Antibody variants against a phosphotransferase component

The target is phosphotransferase system component IIB from Halobacteria.

Target sequence: MTTKNILVVCGTSVATSTVVKEALKEKLPERGLDIGTIAKAKATEAPGKVSSGNFDLIVTTTQLNQDKFDIPVIHTTAFMTGIGQDEVLDDIAAALED

Starting antibody Fv, numbered sequentially along each chain: VH: QVQLQESGPGLVKPSETLSLTCTVSGFSVSGRYLHWVRQAPGKGLEWLGVIHFGDRTKYNTPFTSRLTISVDTSKNQFSLKLSSVTAADTAVYYCARTNKIAFDHWGQGTLVTVSS VL: EIVLTQSPDFQSVTPKEKVTITCRASQSVSNNLHWYQQKPDQSPKLLIKHISYLESGIPSRFSGSGSGTDFTLTINSLEAEDAATYYCQQHQNGIWTFGQGTKLEIK

Co-folded model of the target and the binder:
């Protein structure tokens, strides 16, 4: 089992990315994952961060060019709405499983 | 070497329960995303469901009332039970594993025929 | 529910030609779009993951592209051994979905 690093991409709201980050930090360990870095980025920064960092997955609340990334990208608003969080967390765990 | 192998009866009568076991070697079933996929003769692949960490399951919508997937960690196996079968359930059944969403390893498949 | 629709359902092709298979999703699937090859009487085999990344051991004549809802598998110079059925696959909201398949036969 390896430590997993996640990039959270949101639009302009710092509050949005913080909500997503805290939910992931709290709930992914319950699914057997060892979570390391959870970093935040704007959509325009994401390609550079992925290419220069060691990220295993992107969670985004905004649209991204999906063909720029060789790691899984999960687009969701579930952490903001509170609807479908468990399904999204399960999708994230599936995407991170080695 | 990662290997998955299906086993179970090749013939099941209508209205009975289809039961299959997948025996796994080269990795532990614990904490893995383990799937059943089927293929009716001459038709495409149909995802049935998955079992993963904490014995959590998700089933494809048409099968939610008939399908049970379970794991036996002591035998390194996982299984499928599909109740109330009809001729429409005749298919090759595959067990498979995903790694980061993609199906990277498949069993060889086993044909199950539902017939009187 | 996301539906993957492949085109064509069937194609008879000549060796050394370029072959293009499309997969259209009913909703955007991000980069969770993968391609499989299934030869007669065999299990499916992973070809391409995350739209365009070849699995180890897959010949470079295979390539993938696309974004959003429209995805393409290309075989650049068809070999006789490429006669098979090809499937796209996505995952979203805990559901794995396959396209209906595209069968390639050699003339």
């Amino acid at each position: 089992m390896t430590t997993k690093n996640i990039l959270v991409v949101c639009g302009t709201s710092v509050a949005t990315s913080t909500v997503v980050k805290e939910a992931l930090k709290e709930k992914l360990p319950e699914r057997g994952l060892d979570i390391g870095t959870i970093a935040k980025a704007k959509a325009t920064e994401a390609p550079g961060k992925v290419s220069s960092g060691n990220f295993d997955l992107i969670v985004t609340t905004t649209q991204l060019n999906q063909d720029k990334f060789d790691i899984p990208v999960i687009h969701t608003t579930a952490f903001m709405t509170g609807i479908g969080q468990d399904e999204v967390l399960d999708d994230i765990a599936a995407a991170l499983e080695d | 070497q990662v290997q998955l192998q299906e086993s179970g009866p090749g013939l099941v009568k209508p209205s009975e329960t289809l039961s299959l076991t997948c025996t796994v070697s080269g990795f532990s079933v614990s904490g893995r995303y383990l799937h059943w996929v089927r293929q009716a003769p001459g038709k495409g692949l149909e995802w049935l469901g998955v079992i993963h960490f904490g014995d959590r399951t998700k089933y494809n919508t048409p099968f939610t009332s008939r399908l049970t997937i379970s794991v036996d960690t002591s035998k390194n196996q996982f299984s499928l039970k599909l109740s109330s079968v009809t001729a429409a359930d005749t298919a090759v059944y595959y067990c498979a594993r995903t790694n980061k969403i993609a199906f990277d390893h498949w069993g060889q498949g086993t044909l199950v025929t539902v017939s009187s | 529910e996301i539906v993957l629709t492949q085109s064509p359902d069937f194609q008879s092709v000549t060796p050394k030609e370029k072959v293009t298979i499309t997969c259209r999703a009913s909703q955007s699937v991000s980069n969770n779009l993968h391609w499989y090859q299934q030869k007669p009487d065999q299990s499916p085999k992973l070809l391409i993951k995350h739209i365009s990344y070849l699995e180890s051991g897959i010949p470079s004549r295979f390539s993938g592209s696309g974004s959003g809802t429209d995805f393409t598998l290309t075989i650049n110079s068809l070999e006789a051994e490429d006669a098979a059925t090809y499937y796209c696959q996505q995952h979203q909201n805990g559901i794995w979905t396959f396209g209906q398949g595209t069968k390639l036969e050699i003339k």

All structures and binding outcomes here are computed predictions rather than measurements.

Q: What is the predicted effect of heavy-chain Y33->F on binding?

A: Greatly enhanced binding, and the mutation is kept. The starting design cannot be placed reliably on the target. In the variant, F33 in CDR-H1 rests against target helix residues A93 and A94 and nearby E97. Removing the hydroxyl probably suits the nonpolar alanine surface.

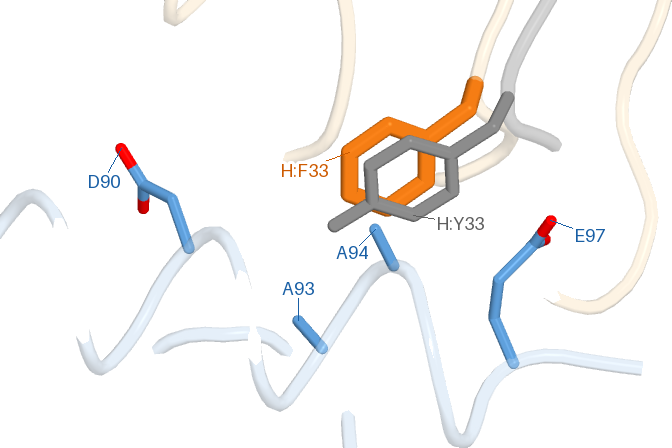
Heavy-chain Y33->F, with the old side chain in gray, the new one in orange and target D90, A93, A94 and E97 in blue. The close-ups each come from a single predicted structure, whose polar contacts are dashed; a bond that most other predictions lack is treated as absent in the text.

Q: Say we add light-chain N31->S. Is the prediction a gain, a loss, or no real change?

A: A large loss, so N31 stays. In this model the CDR-L1 asparagine only grazes target Q66, I71 and P72, and serine grazes Q66 and P72. Elsewhere, heavy-chain K100 loses its packing against target A95 and L96. The faint local contacts do not explain so large a drop.

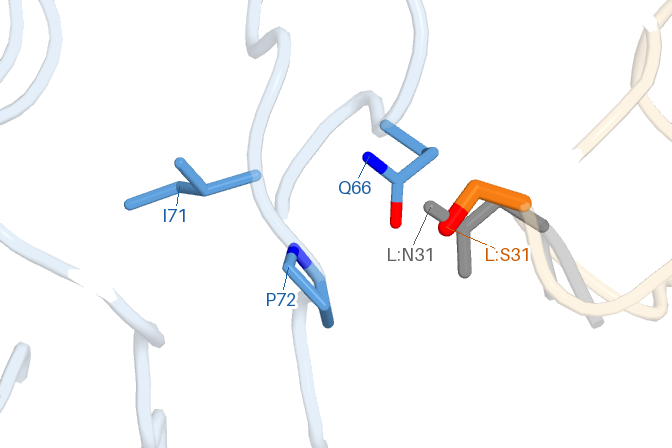
Light-chain N31->S beside target Q66, I71 and P72.

Q: Is binding expected to be stronger or weaker with heavy-chain F33->K?

A: Much weaker, and F33 remains. The ring covers target A93, A94 and E97, whereas the lysine variant has no reliable placement. A positive charge might seem to suit target E97, but a flexible, charged chain is probably a poor cover for the alanines.

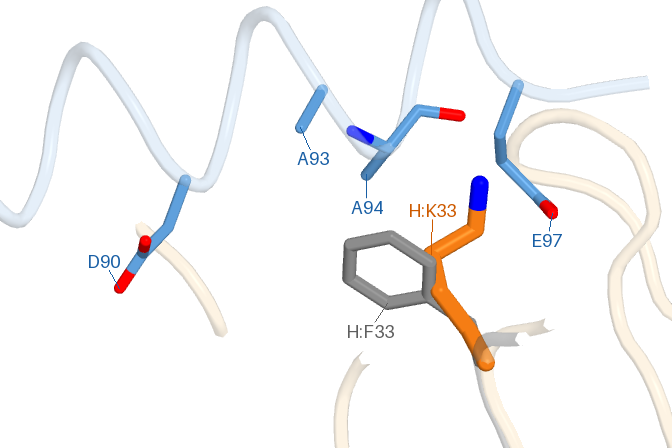
Heavy-chain F33->K, laid onto the earlier design's pose, with target D90, A93, A94 and E97.

Q: What does heavy-chain F33->P do to modelled binding?

A: It sharply reduces it, so F33 stays. Ring packing on the target helix gives way to an uncertain binding position. Proline has less reach and restricts the backbone, either of which could spoil the fit.

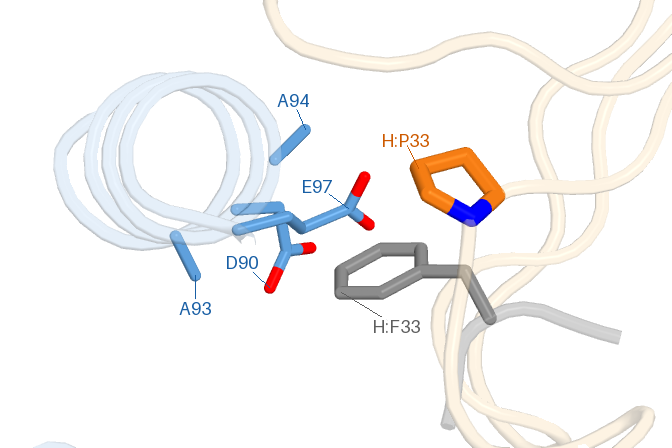
Heavy-chain F33->P near target D90, A93, A94 and E97.

Q: Suppose we introduce heavy-chain I101->L. Gain, loss, or little change in predicted binding?

A: A gain, and the mutation is carried forward. Both side chains pack from CDR-H3 against target A94 and A95. Around them, heavy-chain R32 gains packing on target E97, and the heavy-chain F33 backbone hydrogen-bonds to that residue. Heavy-chain K100 trades target A95 and L96 for P72 and moves clear of the like-charged target K4. Leucine's different branching may let its neighbours settle better.

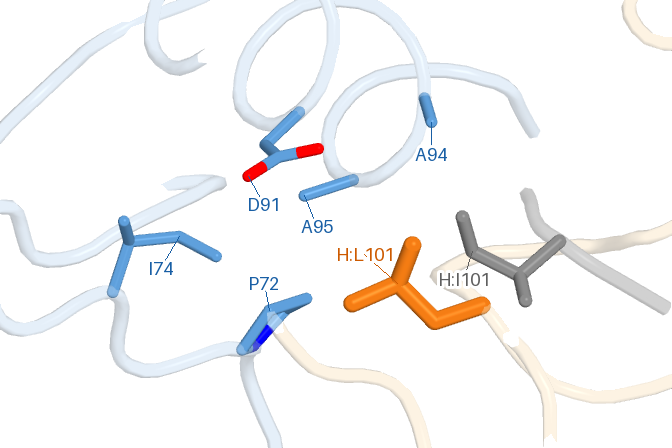
Heavy-chain I101->L with target P72, I74, D91, A94 and A95.

Q: Which word fits the computed binding of heavy-chain T98->K + light-chain N93->R, stronger or weaker?

A: Weaker, by a wide margin, and neither mutation is kept. The original residues, in CDR-H3 and CDR-L3, only brush target E97 and D91 respectively. The lysine hydrogen-bonds to the target backbone at A94 and E97, and the arginine forms a salt bridge with target E87. However, heavy-chain R32 loses its salt bridge and packing with target E97, and heavy-chain H52 leaves target D90. These losses may outweigh the new contacts, though neither mutation can be blamed alone.

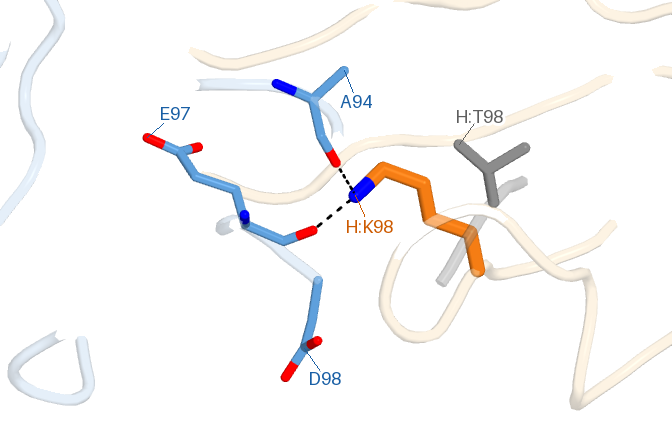
Heavy-chain T98->K beside target A94, E97 and D98.

Q: How is heavy-chain N99->H predicted to affect binding?

A: Binding is expected to fall steeply, so N99 stays. Histidine keeps this CDR-H3 position's packing on target D98 and adds a hydrogen bond to its backbone. But target E97 loses its backbone-to-backbone hydrogen bond with heavy-chain K100 and its packing with heavy-chain R32. The larger side chain may push the loop out of alignment.

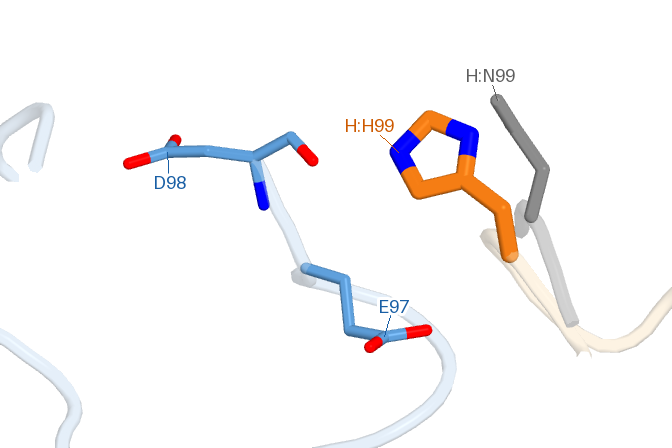
Heavy-chain N99->H near target E97 and D98, with the old binder laid onto the new pose.

Q: Say we make light-chain N31->Y. Does modelled binding gain, lose, or hold steady?

A: It loses, and the mutation is dropped. In the best design so far, light-chain N31 now hydrogen-bonds to the target backbone at F69, I71 and V73, and packs on P72 and V73. Tyrosine retains only the P72 contact. The antibody shifts, loosening the hold of heavy-chain R32 and F33 on target E97. A small amide seems to fit this exposed backbone better than a bulky ring.

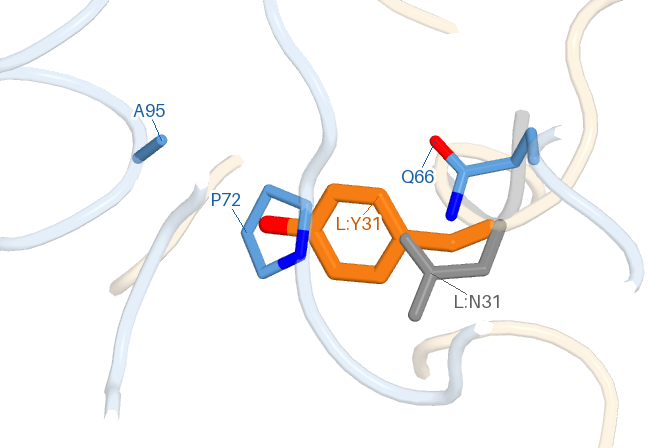
Light-chain N31->Y near target Q66, P72 and A95, with the old binder laid onto the new pose.

Q: Stronger or weaker: what is predicted for light-chain N93->E + G94->P?

A: Far weaker, and both are discarded. Beforehand, light-chain N93 lightly touches target D91 and the G94 backbone hydrogen-bonds to it. Afterwards the model finds no dependable arrangement. Glutamate could repel the aspartate, and proline lacks a backbone NH to donate, but this variant cannot separate the effects.

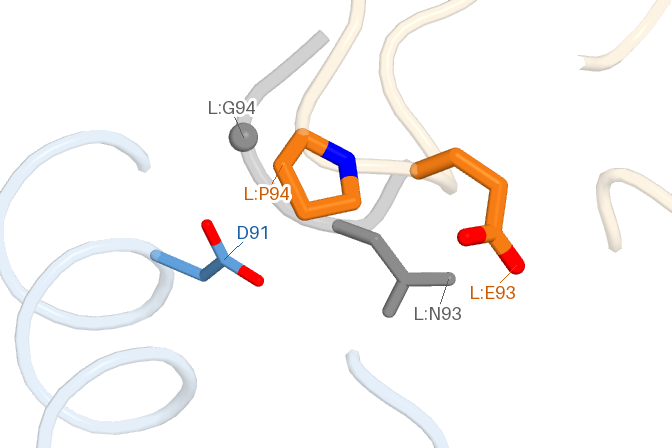
Light-chain N93->E + G94->P, laid onto the earlier design's pose, beside target D91.

Q: What is the expected binding consequence of heavy-chain N99->E?

A: Greatly reduced binding, so N99 is retained. Like asparagine, glutamate packs on target D98, but it brings negative charge to an acidic chain end. Light-chain H50 loses contact with target D70, and the backbone bond between heavy-chain K100 and target E97 disappears. Histidine breaks that bond too, suggesting that loop geometry matters beyond charge.

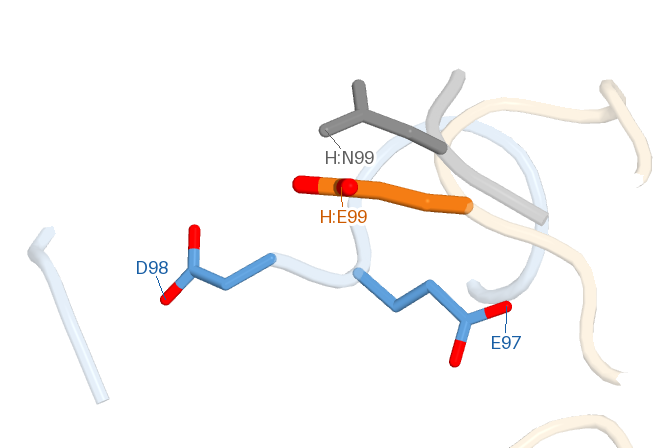
Heavy-chain N99->E with target E97 and D98.

Q: Suppose we put in heavy-chain N99->K + K100->H. Is a gain, a loss, or no real change predicted?

A: A large loss, and neither is kept. The original pair packs on target D98 and P72 and bonds to the backbone of target E97. The variant cannot be positioned with confidence. Disturbing this stretch of CDR-H3 again looks costly, though each mutation's share is unknown.

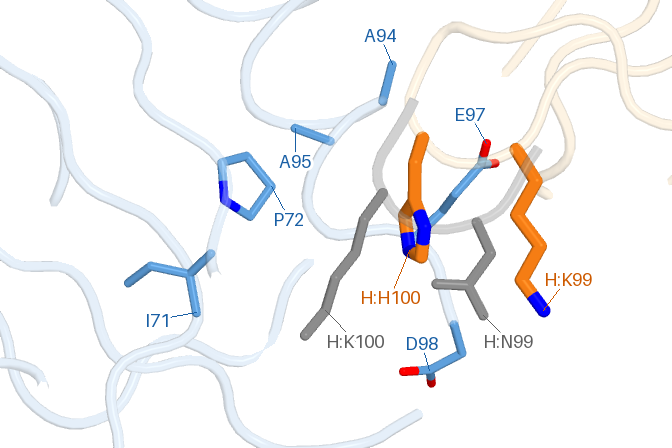
Heavy-chain N99->K + K100->H near target P72, A94, A95, E97 and D98.

Q: Does light-chain Y53->T make computed binding stronger or weaker?

A: Neither; it is about equal, and Y53 stays. The CDR-L2 tyrosine lies against target F69 and D70, while threonine scarcely reaches D70. Light-chain H50 also loses its packing there. These contacts apparently contribute little.

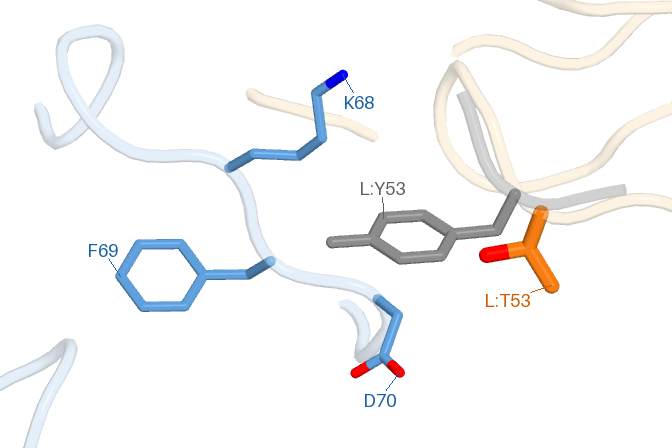
Light-chain Y53->T beside target K68, F69 and D70.

Q: How does predicted binding respond to heavy-chain R97->K + light-chain S52->W?

A: It is enhanced, and both mutations are carried forward. In CDR-H3, arginine only skims target D98, whereas lysine hydrogen-bonds to its backbone. In CDR-L2, tryptophan packs against target K68, which serine hardly reaches. Heavy-chain K100 also gains a salt bridge with target D56, while approaching the like-charged target K4. Either mutation, or both, could account for the improvement.

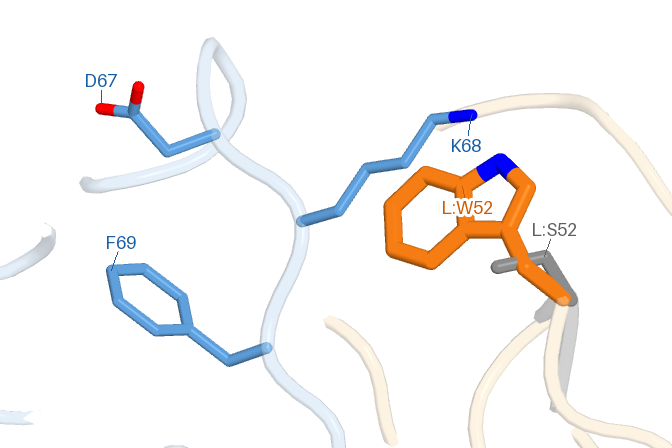
Light-chain S52->W with target D67, K68 and F69.

Q: Say we add light-chain S30->I. Gain, loss, or no real change in modelled binding?

A: No real change, so S30 remains. Serine in CDR-L1 packs on target V73, and isoleucine extends this to H75 on the same strand. Heavy-chain K100 moves away from target K4, but light-chain N31 loses its packing on target P72. The changes may cancel out.

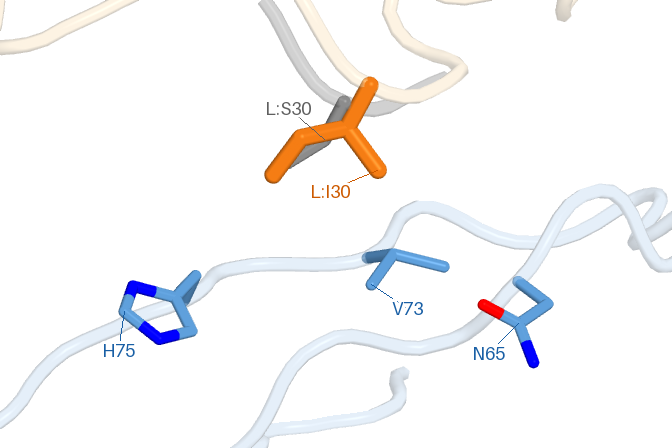
Light-chain S30->I near target N65, V73 and H75.

Q: Is heavy-chain R32->N + light-chain Y53->R expected to bind more strongly or more weakly?

A: Much more weakly, and neither is kept. Heavy-chain R32 in CDR-H1 forms a salt bridge with target E97 and bonds to the backbone of target D98, while asparagine hardly contacts either. Light-chain R53 bonds to the target D70 backbone but gives up tyrosine's packing on target F69. The salt bridge from heavy-chain K100 to target D56 also goes. Since light-chain position 53 tolerates threonine, losing heavy-chain R32 is the likelier cause, but it is not tested alone.

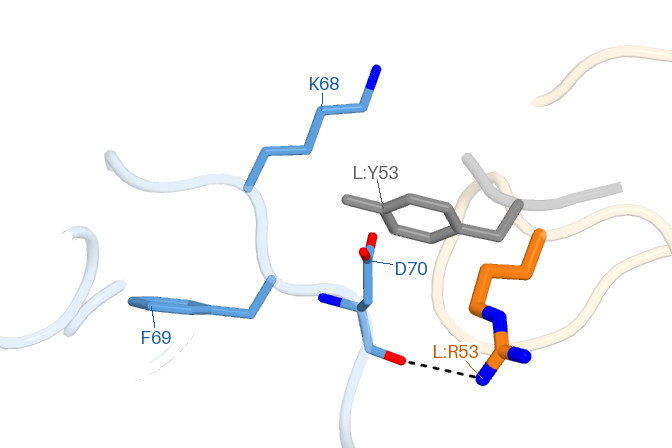
Light-chain Y53->R beside target K68, F69 and D70.

Q: Which design comes out best overall?

A: The one with heavy-chain Y33->F + R97->K + I101->L and light-chain S52->W. It is predicted to bind far better than the start, with a confidently modelled interface.

Final sequence: VH: QVQLQESGPGLVKPSETLSLTCTVSGFSVSGRFLHWVRQAPGKGLEWLGVIHFGDRTKYNTPFTSRLTISVDTSKNQFSLKLSSVTAADTAVYYCAKTNKLAFDHWGQGTLVTVSS VL: EIVLTQSPDFQSVTPKEKVTITCRASQSVSNNLHWYQQKPDQSPKLLIKHIWYLESGIPSRFSGSGSGTDFTLTINSLEAEDAATYYCQQHQNGIWTFGQGTKLEIK

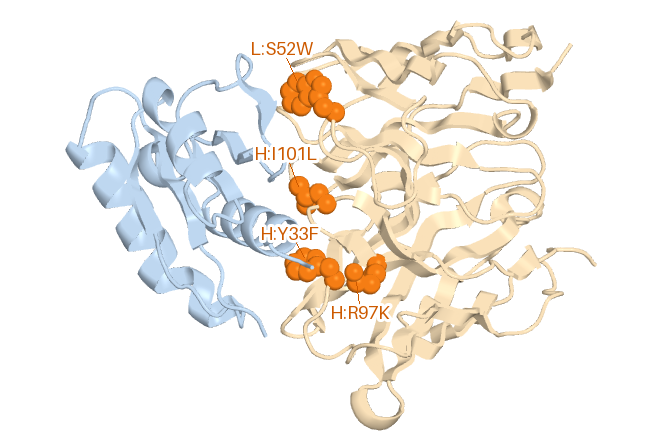
The whole final complex, with the target in pale blue, the antibody in pale orange and side chains that differ from the start as orange spheres.

Q: What does this target want from a binder?

A: The predictions favor nonpolar side chains over target A93, A94 and A95: phenylalanine at heavy-chain 33 and leucine at heavy-chain 101. At the target's acidic end, E97 and D98, they favor positive heavy-chain R32 and K97, a small neutral N99, and a K100 backbone placed to bond with target E97.

Light-chain N31 supplies an amide for the target backbone from F69 to V73, and the light-chain N93 and G94 backbones meet target D91. Light-chain W52 covers target K68, although its benefit is seen only together with heavy-chain K97. Light-chain positions 30 and 53 tolerate isoleucine and threonine respectively.

The predictions argue against tyrosine, lysine or proline at heavy-chain 33, larger or charged residues at heavy-chain 99, and serine or tyrosine at light-chain 31. They also disfavor new contacts that come at the expense of the existing hold on target E97.